# Editing a nanobody against a cupin type-2 domain protein

The target is a cupin type-2 domain-containing protein from Bacteroidota.

Target sequence: MKNTAKELQSIPIESTDINTIREVYNFTRTIEGKELSSFNLIRFIVNPDSLSDLDRHEAKEYWYFAKGNGLLYINGNEVQAKEGEVYFFDSLVTHQVKNLSHETNLEILSIWW

Starting nanobody, numbered sequentially along the chain: DVQLVESGGGLVQPGGSLRLSCAASGRTSSFYAVGWFRQAPGKAREFVVAINFNGDTEDAVSLEGRFTISRDNAKNTVYLQINSLRPEDTAVYYCASTSSFKSIDVSKEENYLYWGQGTLVTVSS

Predicted starting complex, target first:
């Protein structure tokens, strides 16, 4: 069963790249007077026939495949990622995706903390 | 992929100054955050200073501000100015980079994917 991100509080911080749209949102939420840990949201696009940058970091991260499919590399292992799927990258797990479409963008929503 | 080449190392006297360079070629999006690390003989590699693409910097508190980082994005080059050199600064200095703007802690070497070969700095009294 795939989990889908929804009800995101949109507070855009930055969109900086014509080939990668990066709309970074920072969230803070309080329940019963306690502030919950913040997290960030980014939307990015991988152009047709393109490979995303290889990434690795301590922050934990989800990728939701909002539009399109990709060939996802997780610690170098290939996974066929399909539209609507969610993938989790724990701390220091390397991740990279190739958009194998010749015509359409791959759009990914990433949540990281 | 990006290739990083350090230069500028050498032999210097205590109290002197030295400027190291880290030049990047290849996939320059992988030169987004750049850090300098150093490794003295027989010791673990340690963080010196880092700079991200927008020019924000972070340095190791223990180095007392003697290490200044700067970048020239037009040349895809980062510089490390080392002042008031001490014998304990003797080490191989490494430039490291990552494409990740999600690298929350630039002082941790595990957040850097690309590394240069290192340049030796020797401070001889």
């Amino acid at each position: 069963m795939k989990n889908t991100a929804k009800e995101l509080q949109s507070i855009p911080i930055e969109s900086t790249d014509i080939n990668t749209i990066r709309e970074v949102y920072n969230f803070t939420r309080t329940i019963e007077g306690k502030e919950l840990s913040s997290f960030n949201l980014i939307r990015f696009i991988v152009n047709p026939d393109s490979l995303s940058d290889l990434d690795r970091h301590e922050a934990k991260e989800y990728w939701y495949f909002a539009k399109g499919n990709g060939l996802l590399y997780i610690n170098g292992n290939e996974v066929q990622a399909k539209e609507g799927e969610v993938y989790f990258f724990d701390s220091l797990v390397t991740h990279q995706v190739k958009n194998l479409s010749h015509e359409t963008n791959l759009e990914i929503l990433s949540i990281w903390w | 992929d990006v290739q990083l080449v350090e230069s500028g190392g050498g032999l210097v006297q205590p109290g002197g100054s030295l400027r190291l360079s880290c030049a990047a070629s290849g996939r320059t999006s992988s030169f987004y955050a750049v850090g300098w690390f150093r490794q003295a003989p027989g010791k673990a590699r340690e963080f010196v200073v880092a700079i991200n693409f927008n020019g924000d910097t972070e340095d190791a508190v223990s180095l007392e501000g003697r290490f200044t980082i700067s970048r020239d994005n037009a040349k895809n080059t980062v510089y490390l100015q080392i002042n008031s050199l001490r014998p304990e600064d003797t080490a191989v200095y490494y430039c490291a980079s990552t494409s990740s703007f999600k690298s929350i802690d630039v002082s941790k070497e595990e957040n850097y994917l690309y590394w240069g070969q290192g340049t030796l700095v020797t401070v001889s009294s």

All structures and binding effects here are computed predictions, not experimental measurements.

## Step 1: What does Ser30→Tyr/Tyr32→Phe/Ile104→Val/Asn111→Arg do?

Prediction: The modelled interaction gets weaker, and the starting design remains the running best. No reliable pose emerges. Of the replaced residues, only Asn111 makes a firm contact, a hydrogen bond to the backbone of target Glu58, which the longer arginine may be unable to reproduce.

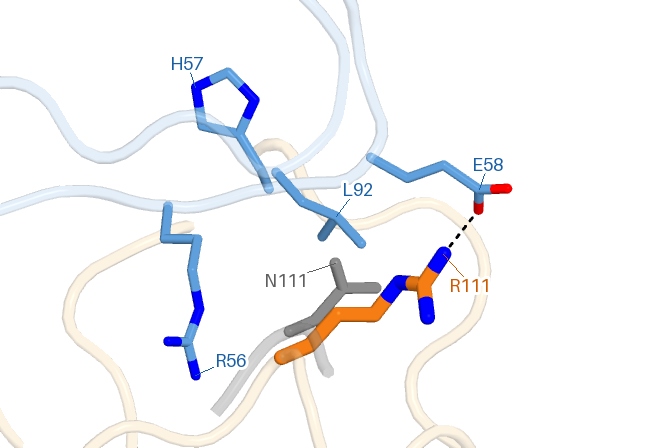
Asn111→Arg near target Arg56, Glu58 and Leu92, with the old side chain gray, the new one orange and target residues blue. Only one of the repeated predictions is pictured each time, with dashes for its possible hydrogen bonds; only those that persist from model to model count as bonds in the text.

## Step 2: What comes of Arg27→Gly/Ser100→Gln/Glu110→Ile/Leu113→Arg?

Prediction: Binding is expected to weaken sharply, and the variant's placement is uncertain. Glycine cannot keep Arg27's salt bridge to target Asp53. Leu113 lies against target Leu54, Asp55 and Arg56, so arginine there may also bring like charges together.

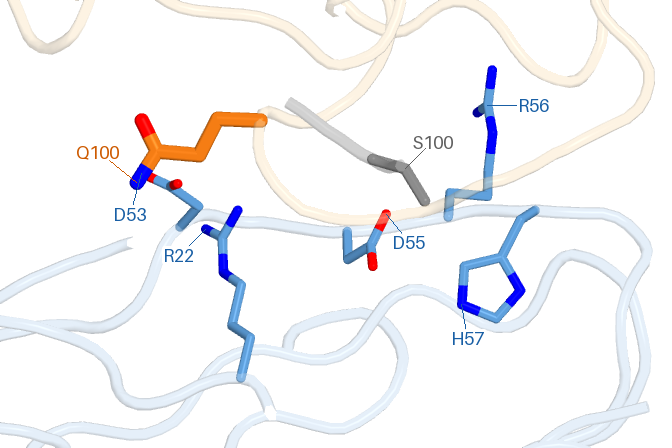
Ser100→Gln overlaid on the earlier pose, near target Asp53, Asp55 and His57.

## Step 3: How does Phe31→Trp/Lys108→His/Leu113→Ile fare?

Prediction: These edits are predicted to strengthen binding, and the variant becomes the running best. His108 replaces lysine's salt bridge to target Glu58 with a hydrogen bond. Ile113 still rests on target Asp55 and Arg56 but leaves Leu54, while Trp31 makes no consistent contact.

The binder also gains hydrogen bonds from Ser99 to target Asp55 and from Asn111 to target Glu58. A better polar fit to these acids may explain the gain, though no single edit can be credited.

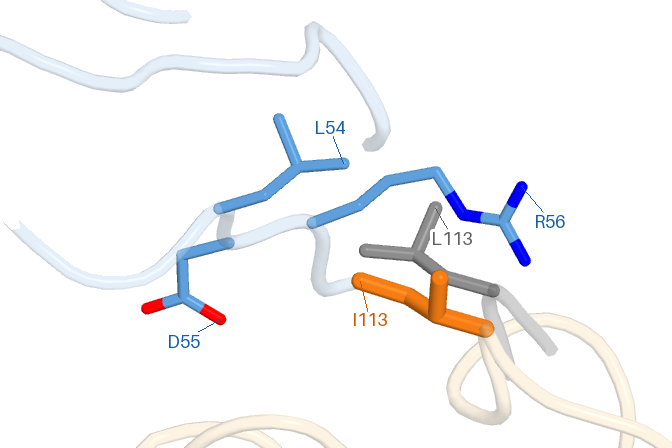
Leu113→Ile beside target Leu54, Asp55 and Arg56.

## Step 4: What happens with Ser30→Phe/Tyr32→Asp/Phe53→Tyr/Ile113→Tyr?

Prediction: The modelled interaction gets much weaker, with no dependable pose. In the running best, Tyr32 hydrogen-bonds to target Arg22, which aspartate may be too short to reach. Tyrosine could also fit poorly where Ile113 meets target Asp55 and Arg56.

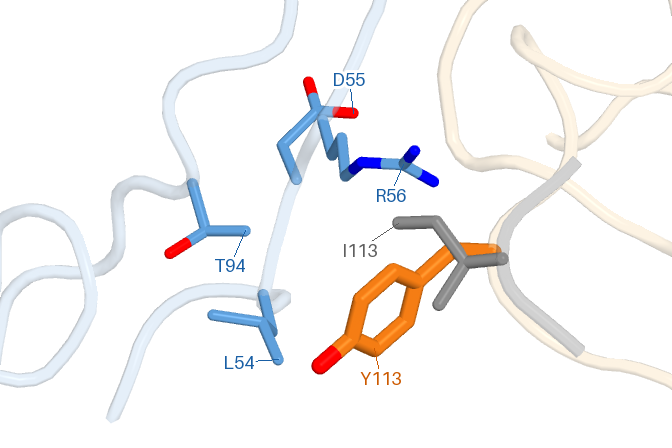
Ile113→Tyr with target Leu54, Asp55, Arg56 and Thr94.

## Step 5: What about Ser29→Asp/Tyr32→Phe/Ser99→Asp/Lys102→Leu?

Prediction: Computed binding weakens greatly. The pose is unresolved, but the old contacts suggest a charge problem. Leucine cannot replace Lys102's salt bridge to target Glu61, and Asp99 puts an acid where serine hydrogen-bonds to another acid, target Asp55.

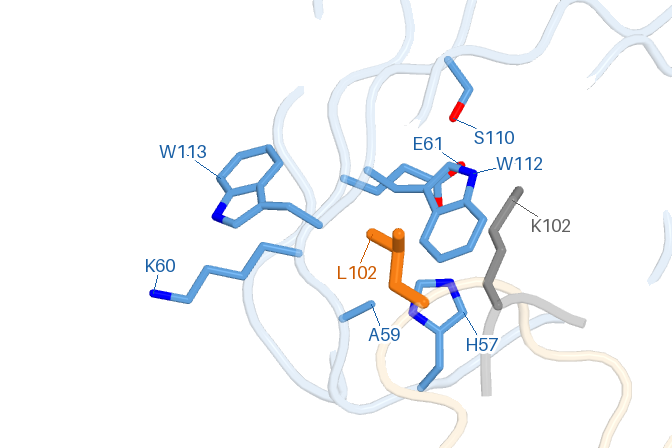
Lys102→Leu overlaid on the earlier pose, among target His57, Glu61 and Trp112.

## Step 6: What does Ser103→Ala/Ile104→Asp/Glu110→Ser change?

Prediction: The combination is predicted to weaken binding. Binder Ser110 replaces a like-charge pairing with a hydrogen bond to target Glu58, which looks favorable. However, Asp104 gives up isoleucine's packing against target Trp112, Ala103 loses serine's faint contacts, and binder Ser99 loses its hydrogen bond to target Asp55. In this pose, the losses may outweigh the gain.

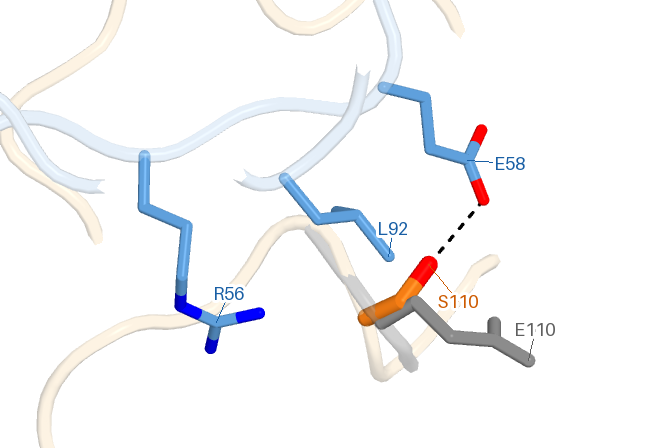
Glu110→Ser beside target Arg56, Glu58 and Leu92.

## Step 7: How does Ser30→Arg/Ser99→Arg/Lys102→Gln compare?

Prediction: Modelled binding is far weaker, and the nanobody cannot be placed reliably. Neutral glutamine removes the charge that pairs with target Glu61. Arginine may also be too large for position 99, where serine bonds to target Asp55 and the backbone of Leu54.

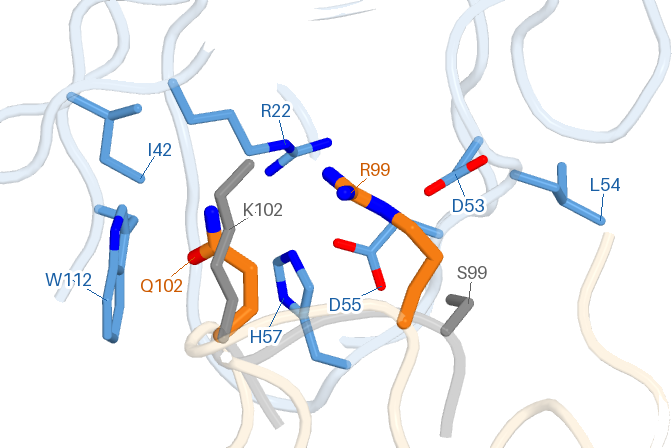
Lys102→Gln and Ser99→Arg near target Leu54, Asp55, His57 and Trp112.

## Step 8: What follows from Phe53→Leu/Ser100→Val/Ser103→Lys?

Prediction: The modelled interaction gets weaker. Val100 touches target Asp55 but lacks serine's hydroxyl for a hydrogen bond. Lys103 only grazes target Trp112, while binder Phe101 and Ile104 lose their packing against that ring, so both polar and hydrophobic losses may contribute. Neither side chain at binder position 53 makes a lasting contact.

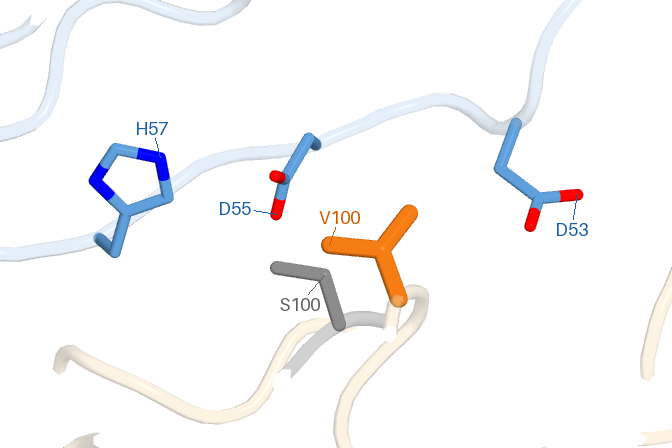
Ser100→Val with target Asp53, Asp55 and His57.

## Step 9: What does Lys102→Arg/Ile104→Ser/Val106→Thr/Ile113→Ala do?

Prediction: These edits are predicted to weaken binding substantially, and they yield no trustworthy pose. Shrinking both isoleucines probably removes packing, against target Trp112 for position 104 and against target Asp55 and Arg56 for position 113. Arg102 preserves lysine's charge but changes its shape.

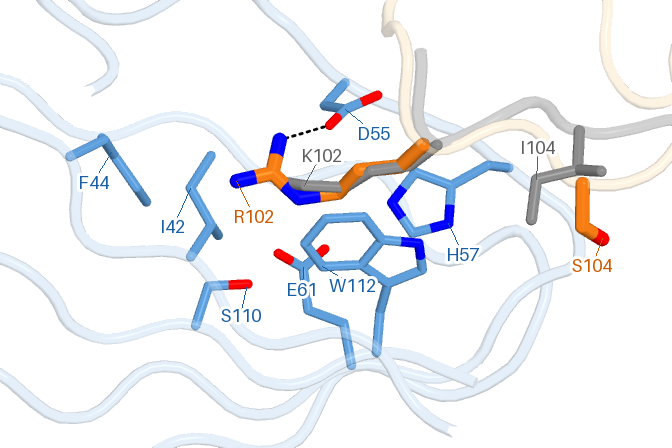
Lys102→Arg and Ile104→Ser near target His57, Glu61 and Trp112.

## Step 10: What happens with Ser100→Gly/Ser103→Ala/Ile104→Asp/Glu110→Ser?

Prediction: The modelled interaction gets stronger, and all four edits enter the running best. This variant differs from step 6 only by Ser100→Gly, so glycine makes the difference in this background, despite giving up serine's hydrogen bond to target Asp55.

The pose shifts, perhaps because glycine lets the CDR3 loop bend differently. Binder Trp31 now lies against target Ile11 and Pro12, and binder Asn52 hydrogen-bonds to target Asn3. Asp104 meets target Lys2, while binder Ser110 bonds to target Glu58. In exchange, Ser99 lets go of the target's Leu54 backbone, and Ile113 leaves target Asp55.

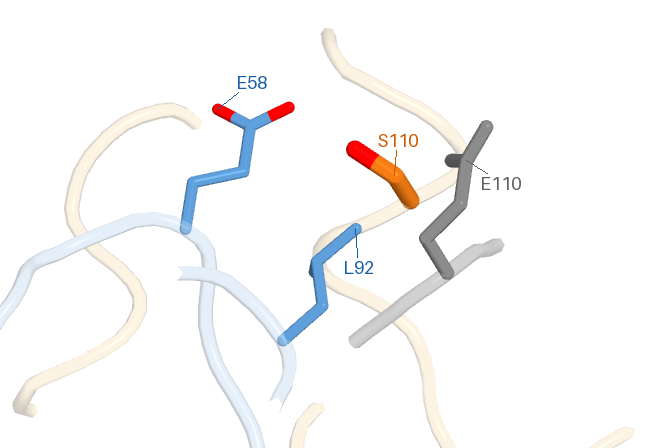
Glu110→Ser with target Glu58 and Leu92.

## Step 11: How does Phe101→Trp/Ala103→Val/Tyr112→Phe fare?

Prediction: Binding is expected to weaken markedly. Phe101 sits among target Leu8, Ile11, Ile42 and Trp112, with its backbone bonded to target Asn3. Tryptophan reaches target Val24 but loses Leu8 and Asn3, and binder Asn52 and Phe53 also part from Asn3. The larger ring may displace the target's N-terminal segment. Val103 makes no stable contact, and Phe112 keeps the backbone bond to target Arg56.

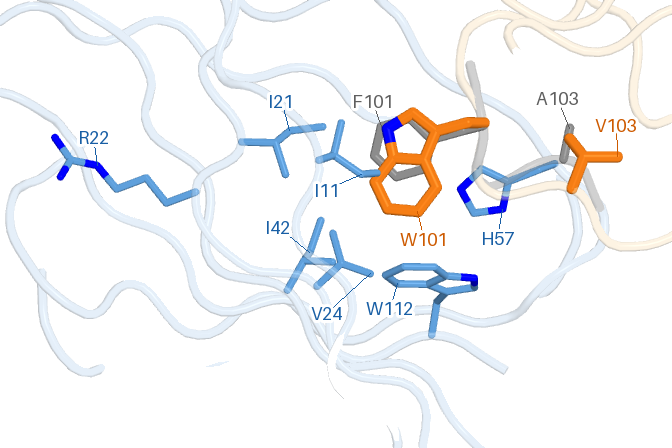
Phe101→Trp and Ala103→Val near target Ile11, Val24, Ile42 and Trp112.

## Step 12: What comes of Asn52→Ser/Asp56→Glu/Ser110→Tyr/Ile113→Phe?

Prediction: Computed binding weakens. The shorter Ser52 loses the hydrogen bond to target Asn3, and Tyr110 keeps its packing but no longer bonds to target Glu58. Those losses may outweigh any relief from Glu56 staying clear of target Glu7. Phe113 touches the same residues as isoleucine.

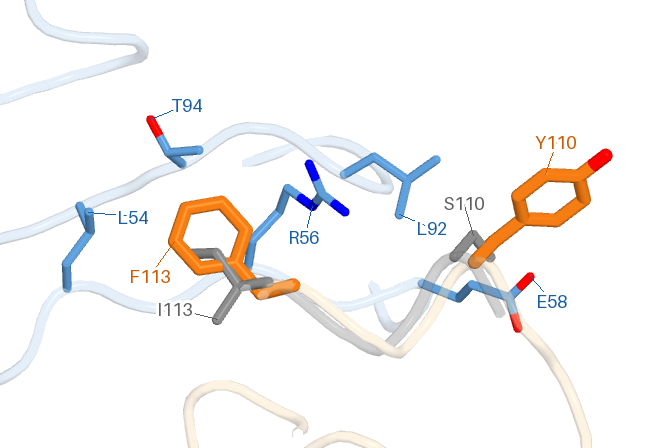
Ser110→Tyr and Ile113→Phe beside target Leu54, Arg56, Glu58 and Leu92.

## Step 13: What about Ser29→Val/Trp31→Phe/Asp104→Ser/Ile113→Ala?

Prediction: The modelled interaction gets far weaker, and its geometry is uncertain. Phenylalanine lacks the ring NH that probably lets Trp31 hydrogen-bond to target Glu14. Alanine also offers less surface than Ile113 to target Leu54 and Arg56.

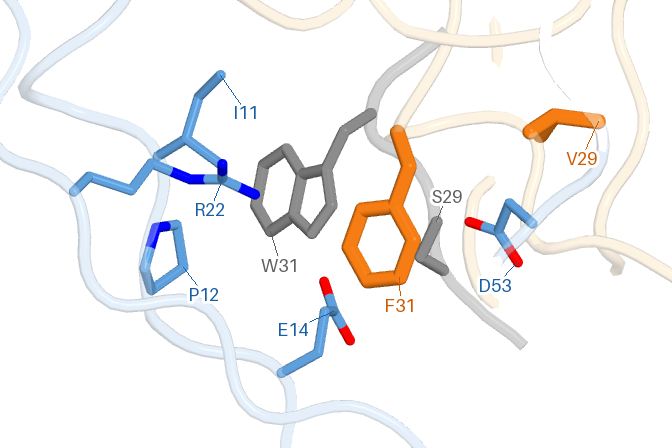
Trp31→Phe and Ser29→Val overlaid on the earlier pose, near target Ile11, Pro12, Glu14 and Asp53.

## Step 14: What does Asn54→Arg/Lys102→Arg/Asp104→Gly change?

Prediction: This set is predicted to weaken binding. Arg102 retains lysine's contacts and adds a salt bridge to target Asp55, but the pose shifts. Binder Trp31 leaves target Ile11, binder Asn52 and Phe53 leave target Asn3, and Gly104 no longer meets target Lys2. The added salt bridge apparently cannot repay the losses along the N-terminal segment.

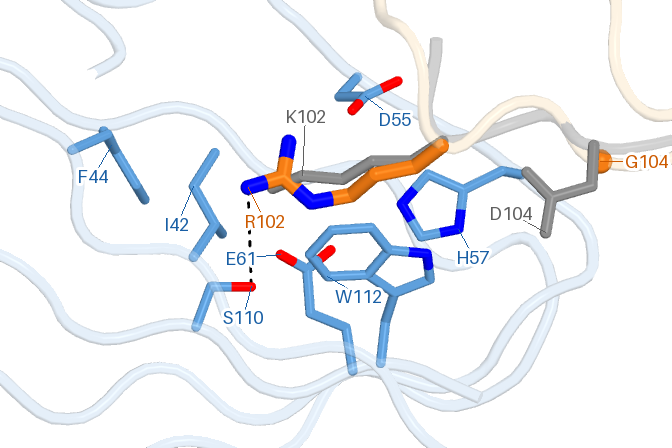
Lys102→Arg and Asp104→Gly near target Asp55, His57, Glu61 and Trp112.

## Step 15: How does Ser30→Tyr/Asn54→Leu/Phe101→Trp compare?

Prediction: Modelled binding weakens steeply. Tyr30 and Leu54 make no regular contact, while Trp101 again loses target Leu8 and Asn3. Binder Asn52 and Phe53 lose Asn3 too. Seeing step 11's pattern with different accompanying edits points toward the tryptophan, although it is never tested alone.

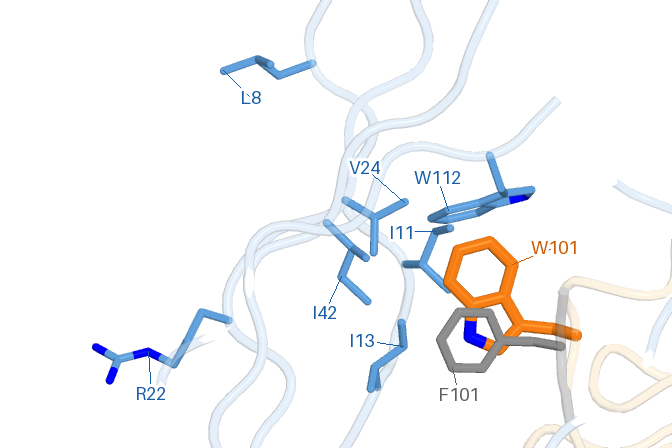
Phe101→Trp among target Leu8, Ile11, Ile42 and Trp112.

## Step 16: What follows from Asp56→Asn/Lys102→Thr/Asp104→Gln/Ile113→Phe?

Prediction: The modelled interaction gets much weaker, without a convincing pose. Short, neutral threonine cannot form Lys102's salt bridge to target Glu61 and probably loses packing against target His57 and Trp112. Any benefit from removing Asp56's charge near target Glu7 is hidden.

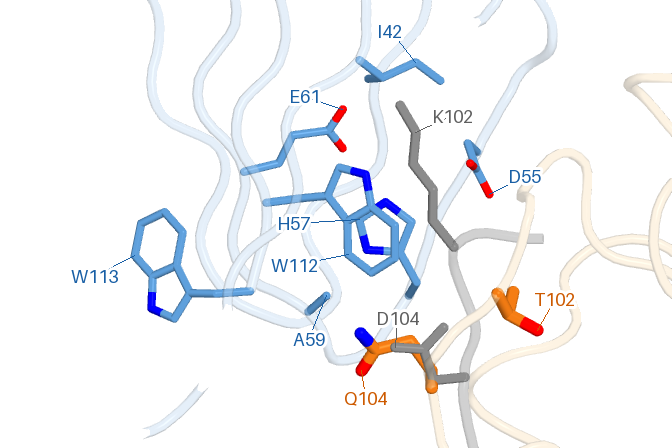
Lys102→Thr and Asp104→Gln near target His57, Glu61 and Trp112.

## The final design

The overall best comes from step 10 and carries Phe31→Trp/Ser100→Gly/Ser103→Ala/Ile104→Asp/Lys108→His/Glu110→Ser/Leu113→Ile. It is predicted to bind far more strongly than the starting design, with moderate confidence in the modelled interface.

Final sequence: DVQLVESGGGLVQPGGSLRLSCAASGRTSSWYAVGWFRQAPGKAREFVVAINFNGDTEDAVSLEGRFTISRDNAKNTVYLQINSLRPEDTAVYYCASTSGFKADDVSHESNYIYWGQGTLVTVSS

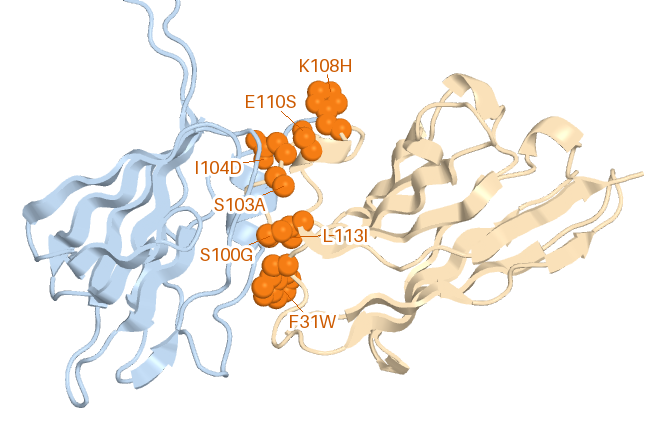
The final complex, with the target pale blue, the binder pale orange and side chains that differ from the start as orange spheres.

## What this target wants from a binder

The predictions favor phenylalanine at binder position 101, among target Leu8, Ile11, Ile42 and Trp112, and lysine at 102, paired with target Glu61. Around the target's acidic loop they favor hydrogen-bonding side chains: binder Ser99 for target Asp55, and binder His108, Ser110 and Asn111 for target Glu58. Ile113 supplies medium-sized hydrophobic packing against target Leu54 and Arg56.

Glycine at binder position 100 is favored alongside Ala103, Asp104 and Ser110. In that arrangement, the binder's aromatic Trp31 and Phe53 and polar Asn52 engage the target's N-terminal segment.

The predictions disfavor tryptophan at 101, replacing Lys102, charged residues at 99, and alanine, arginine or aromatics at 113. These edits always come with others, so each warning is an inference.